Q: The target is a DUF4265 domain-containing protein from Comamonadaceae: MTTFVRLSELLDAFEWVSAVGPFENNAYVSRETGKIWLVSDLDDSGDEPPADVDDDSLYLAVPSKNELDLGRSLALEFTEEHVPARSVEVRGFFGRPGAYGKFKSLLDAIGMLDTWHAYESNGIEQALRAWADQNGIQFTAEPP

The starting antibody Fv, numbered sequentially along its heavy (H:) and light (L:) chains, is: VH: QVQLQQSGPDVVRPGVSVKISCKGSGYTDEHRFLHWVKQSHAKSLEWIGVIVMGAGFAKYNQKFKGKAAITVDKSSSTAYLELARLTSEDSAIYYCASFPRLTGDSYWGQGTSVTVSS VL: DIVLTQSPATLSVTPGDSVSLSCRASQTLDDQFHWYQQKSHESPRLLIKYISILHSGIPSRFSGSGSGTDFTLSINSVETEDFGMYFCQQAESYPLTFGAGTKLELK

All structures and changes in binding here are computed predictions, not laboratory measurements.

What happens on changing L:aspartate 30 to asparagine?

A: The mutant is predicted to bind more weakly than the starting design. In CDR-L1, L:Asp30 hydrogen bonds to the target backbone from Gly98 through Gly101. Asparagine keeps the bonds to Gly98 and Ala99 but loses those to Tyr100 and Gly101, while L:Ser52 gains one to target Ser105. A target helix begins at Ala99, and its exposed backbone NH groups probably prefer a carboxylate to a neutral amide.

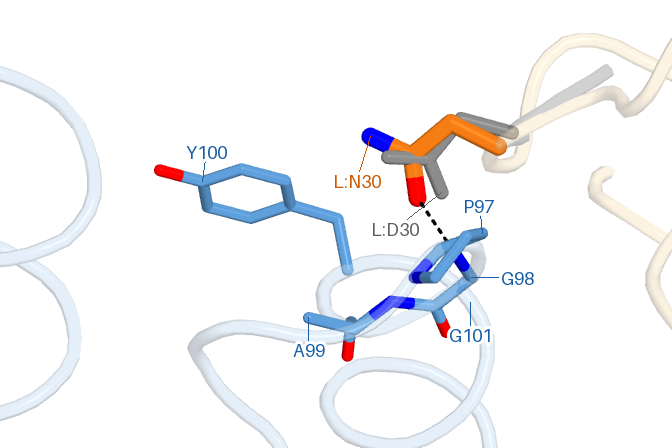
L:Aspartate 30 to asparagine beside target Pro97 through Gly101, with the old side chain gray, the new one orange and target residues blue. Only one of the repeated predictions is pictured each time, with dashes for its possible hydrogen bonds; some don't hold up in repeat predictions, and the text doesn't count them.

Q: What about L:isoleucine 53 to tyrosine?

A: Computed binding goes down sharply. L:Ile53, in CDR-L2, rests against target Lys104, Asp108 and Leu113, whereas with tyrosine the antibody cannot be placed reliably on the target. The site may suit a compact aliphatic group better than a long, rigid ring.

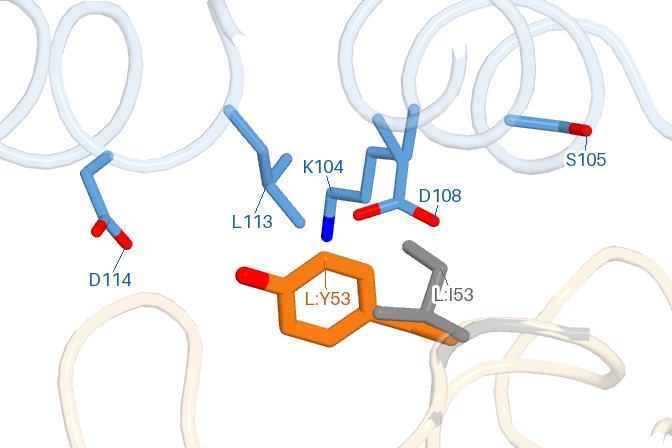
L:Isoleucine 53 to tyrosine, with the mutant laid onto the earlier pose, near target Lys104, Asp108 and Leu113.

Q: How does H:phenylalanine 33 to tyrosine fare?

A: It comes out far behind in the prediction. H:Phe33, in CDR-H1, lies against target Glu15, and adding a hydroxyl leaves no dependable model of the complex. Perhaps the ring's tip has no room, or no partner, for a polar group.

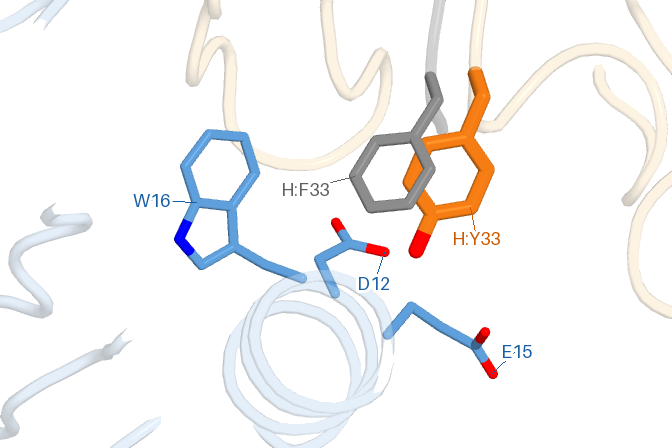
H:Phenylalanine 33 to tyrosine beside target Asp12, Glu15 and Trp16.

Q: And H:arginine 101 to isoleucine, in CDR-H3?

A: The predicted effect is strongly negative. H:Arg101 only grazes target Glu15 and Ala19, yet the binding arrangement becomes uncertain with isoleucine. Such light contact does not explain so large a loss.

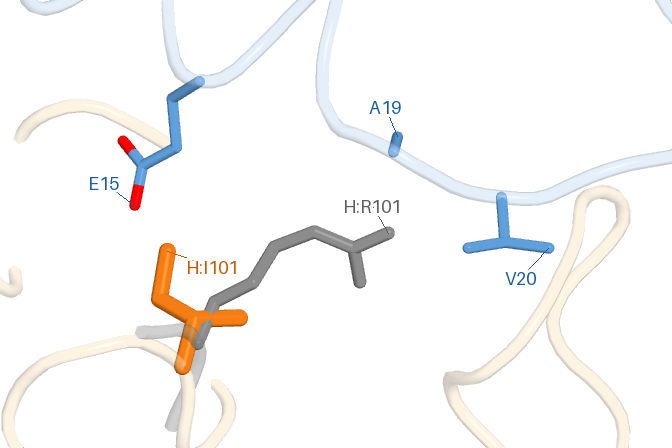
H:Arginine 101 to isoleucine near target Glu15, Ala19 and Val20.

Q: What does H:arginine 101 to methionine do?

A: This mutant is also predicted to bind far more weakly. Methionine is unbranched and flexible like arginine, but again no trustworthy complex emerges. Both replacements remove a positive charge, so arginine may complement the acidic surface around target Glu15 or help shape its own loop.

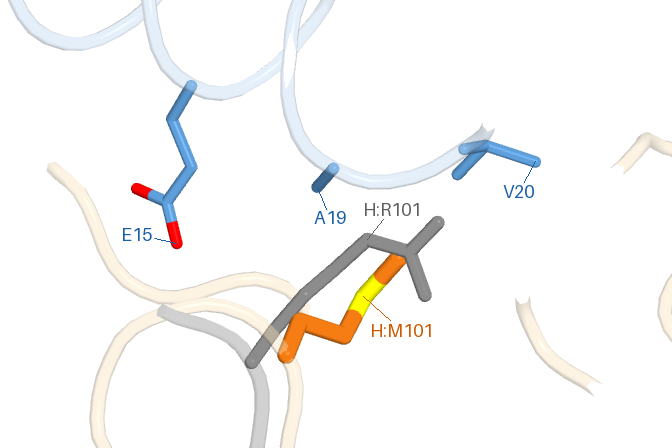
H:Arginine 101 to methionine near target Glu15, Ala19 and Val20.

Q: What follows from H:phenylalanine 57 to lysine?

A: Computed binding goes up greatly, and this mutant replaces the starting design as the running best. H:Phe57, in CDR-H2, sits against target Trp16 and Leu38. Lysine preserves that packing while adding a salt bridge to Asp43 and a hydrogen bond to the Ser45 backbone. H:Val52 also gains contact with target Trp16. The lysine's hydrocarbon stem seems to stand in for the ring while its charged tip reaches an acidic loop.

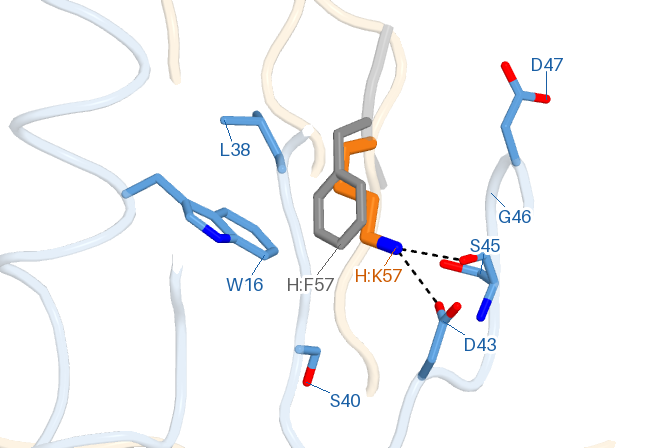
H:Phenylalanine 57 to lysine among target Trp16, Leu38, Asp43 and Ser45.

Q: With H:Lys57 carried forward, what about L:tyrosine 50 to histidine?

A: It falls far behind the running best in the prediction. L:Tyr50, in CDR-L2, lies against target Lys104, which the smaller histidine hardly reaches. H:Lys57 loses its bond to target Ser45 and L:Ile53 its contact with Asp108, although H:Tyr60 now touches Asp43. A broad aromatic face probably makes a better platform for the target's lysine.

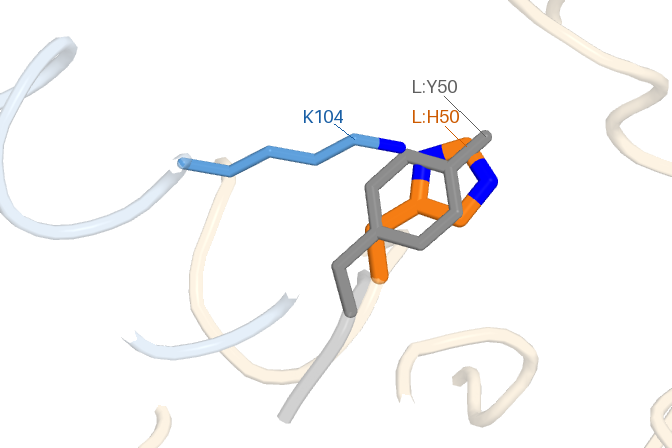
L:Tyrosine 50 to histidine beside target Lys104.

Q: How does H:lysine 57 to isoleucine compare?

A: The mutant is predicted to bind much more weakly. Isoleucine still touches target Leu38 but gives up Trp16, the Asp43 salt bridge and the Ser45 backbone bond. New packing between H:Arg32 and target Asp12 does not make up for this. Since lysine also outperforms phenylalanine, the position appears to reward reach and positive charge over hydrophobicity alone.

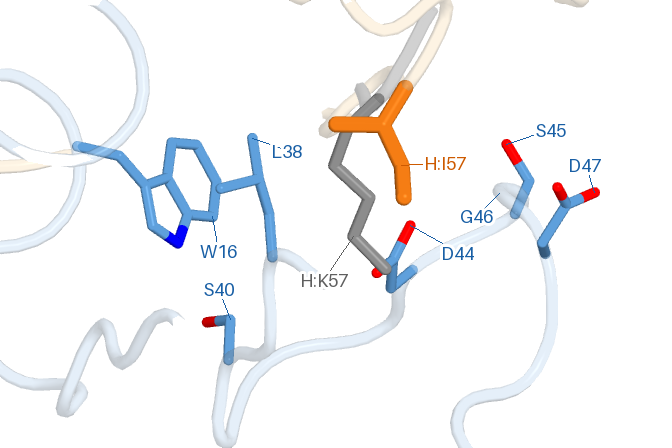
H:Lysine 57 to isoleucine among target Trp16, Leu38, Ser40 and Ser45.

Q: What is the effect of L:aspartate 30 to glutamate?

A: Computed binding is essentially unchanged, and aspartate stays. In the running best, L:Asp30 touches target Gly98 and Tyr100 and bonds to the backbone of Ala99 and Tyr100. Glutamate shifts the bonds to Gly98 and Ala99 and adds contact with Pro97, while H:Arg32 gains packing against target Asp12. Taken with the asparagine result, this suggests that negative charge matters more here than exact length.

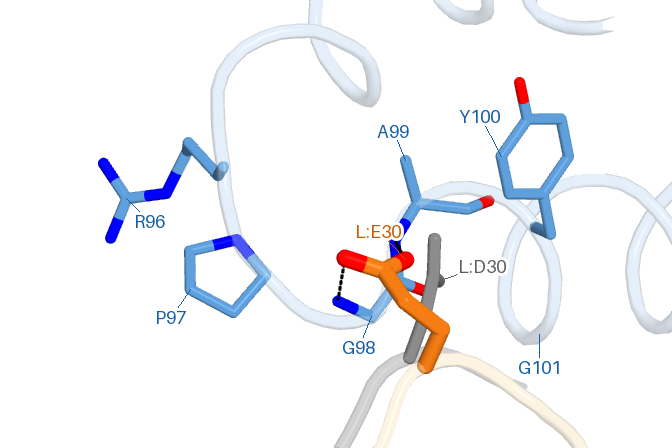
L:Aspartate 30 to glutamate beside target Arg96 through Gly101.

Q: What does H:phenylalanine 33 to tyrosine do now that H:Lys57 is present?

A: Its predicted effect is again strongly negative. Phenylalanine now contacts target Trp16 as well as Glu15, but tyrosine still leaves the antibody's placement unresolved. The gain at H:Lys57 apparently cannot offset whatever the hydroxyl costs.

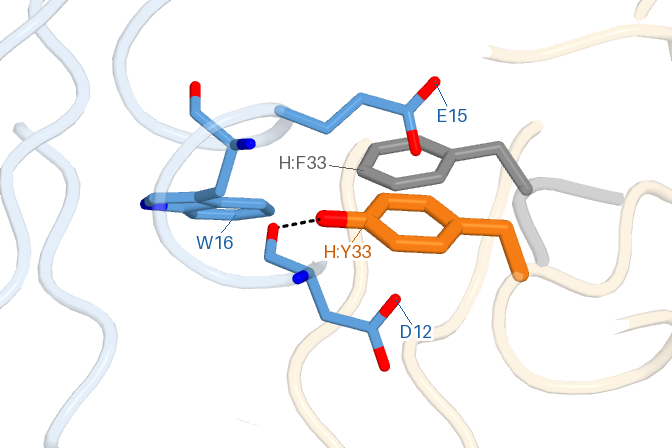
H:Phenylalanine 33 to tyrosine with target Asp12, Glu15 and Trp16.

Q: And H:glycine 54 to tyrosine?

A: Computed binding drops steeply. H:Gly54, in CDR-H2, just brushes target Asp12. Tyrosine reaches target Glu9 and H:Phe33 picks up Asp12, but H:Val52 loses Asp12 and L:Ile53 loses Lys104. Changes in both chains suggest that the bulky ring shifts how the antibody sits.

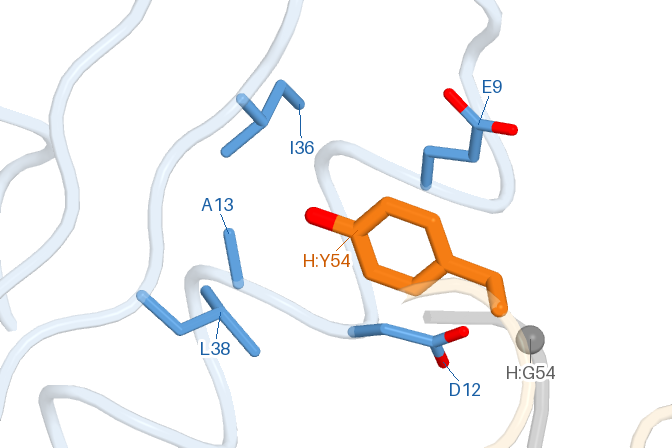
H:Glycine 54 to tyrosine near target Glu9, Asp12 and Leu38.

Q: What about H:phenylalanine 33 to leucine?

A: This mutant is predicted to bind more tightly and becomes the running best. Leucine keeps the contact with target Glu15 and lets go of Trp16, while neighboring H:Arg32 gains contact with target Leu11. A smaller nonpolar side chain may let the loop settle against the helix, which would also fit the poor showing of the larger tyrosine.

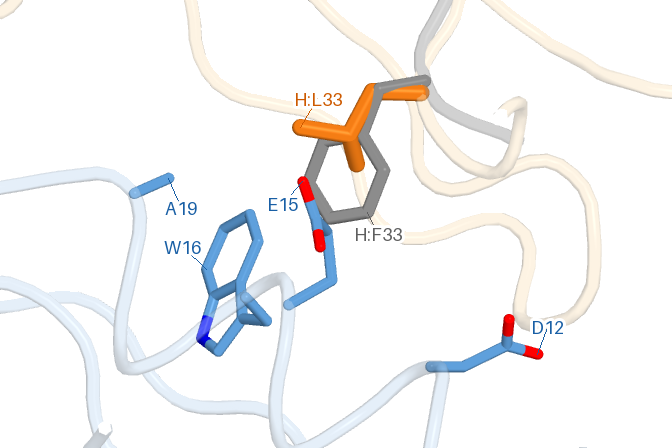
H:Phenylalanine 33 to leucine beside target Asp12, Glu15, Trp16 and Ala19.

Q: Keeping H:Leu33 and H:Lys57, what happens with H:glycine 54 to arginine?

A: It comes out behind in the prediction. Where glycine makes almost no contact, arginine lies against target Ser8 and Asp12 and forms a salt bridge with Asp12, so the contacts do not explain the loss. As tyrosine also does poorly, the loop may need glycine's small size or backbone freedom.

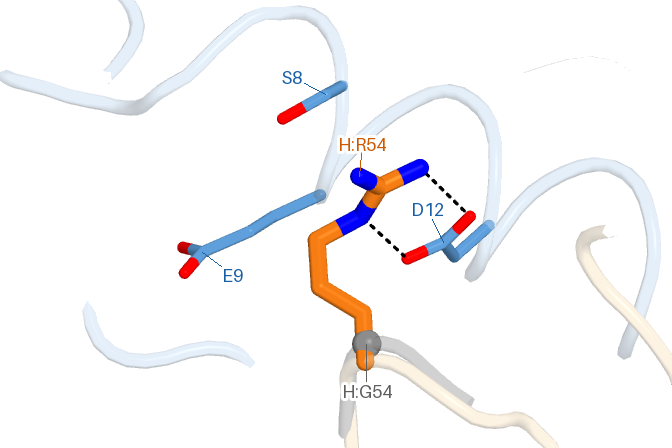
H:Glycine 54 to arginine near target Ser8, Glu9 and Asp12.

Q: How does H:alanine 55 to valine turn out?

A: The predicted effect is large and negative. H:Ala55, in CDR-H2, touches target Leu38, and valine keeps that contact while adding Asp12. No lost contact accounts for the result. Possibly the branched side chain strains the loop or crowds the aspartate's charge with nonpolar atoms.

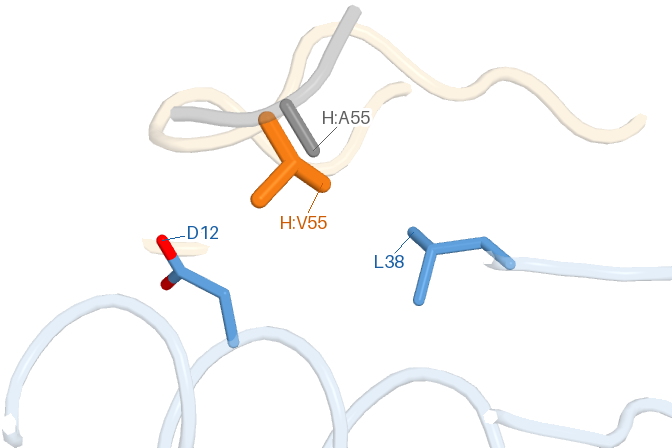
H:Alanine 55 to valine beside target Asp12 and Leu38.

Q: What comes of L:aspartate 31 to methionine?

A: Computed binding goes down. L:Asp31, in CDR-L1, rests against target Tyr100 and forms a salt bridge with Lys104, whereas methionine finds no consistent partner. L:Asp30 also loses its packing with target Gly98 and its bond to Ala99, and the H:Leu102 backbone loses its bond to His117, though H:Lys59 gains packing against Ser40. The charge pair probably helps anchor this side of the interface.

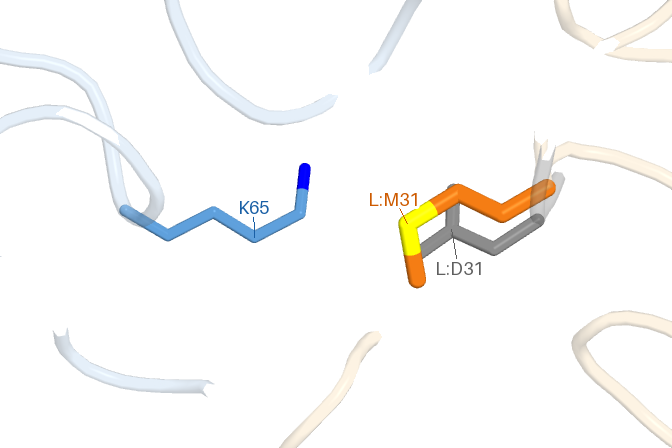
L:Aspartate 31 to methionine, with the old binder laid onto the new pose and target Lys65 drawn.

Q: And H:valine 52 to tyrosine?

A: The mutant is predicted to bind far more weakly. H:Val52, in CDR-H2, nestles among target Asp12, Trp16 and Leu38, and tyrosine yields no convincing bound arrangement. The ring is probably too large for the space that valine fills.

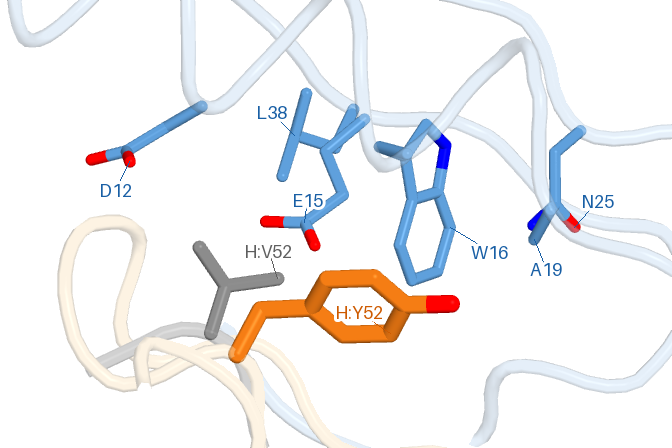
H:Valine 52 to tyrosine among target Asp12, Glu15, Trp16 and Leu38.

Q: Which design is best overall?

A: The one combining H:phenylalanine 57 to lysine with H:phenylalanine 33 to leucine. With these mutations it comes out far ahead of the start in the prediction, and its interface is modelled with confidence.

Its sequence is: VH: QVQLQQSGPDVVRPGVSVKISCKGSGYTDEHRLLHWVKQSHAKSLEWIGVIVMGAGKAKYNQKFKGKAAITVDKSSSTAYLELARLTSEDSAIYYCASFPRLTGDSYWGQGTSVTVSS VL: DIVLTQSPATLSVTPGDSVSLSCRASQTLDDQFHWYQQKSHESPRLLIKYISILHSGIPSRFSGSGSGTDFTLSINSVETEDFGMYFCQQAESYPLTFGAGTKLELK

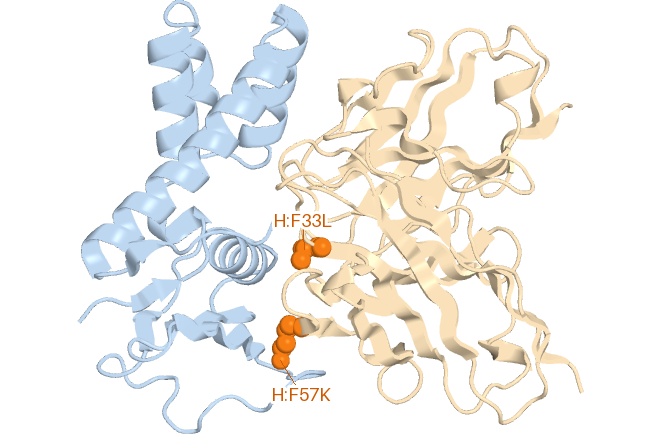
The whole final complex, with the target pale blue, the binder pale orange, and the changed side chains H:Leu33 and H:Lys57 as orange spheres.

Q: What does this target want from a binder?

A: Around target Asp12, Glu15, Trp16 and Leu38, the predictions favor compact nonpolar side chains: H:Leu33, H:Val52 and H:Ala55, with H:Gly54 left as it is. Beside that patch they favor a long, positive side chain, H:Lys57, which covers Trp16 and Leu38 while reaching Asp43. They also favor keeping H:Arg101 despite its slight contact. In the final model, H:Arg32 pairs with target Asp12, H:Lys59 pairs with Glu24, and H:Leu102 lies against Glu120, Ser121 and Ile124, though no mutation tests these positions.

In the light chain, the predictions favor aspartate or glutamate at L:30 for the start of the target helix at Ala99. Around target Lys104 they favor acidic L:Asp31, aromatic L:Tyr50 and aliphatic L:Ile53.

They disfavor removing the charge at L:30, L:31, H:57 or H:101, swapping L:Tyr50 for the smaller histidine, and adding bulk at H:33, H:52, H:54, H:55 or L:53, even where the larger side chain makes new contacts.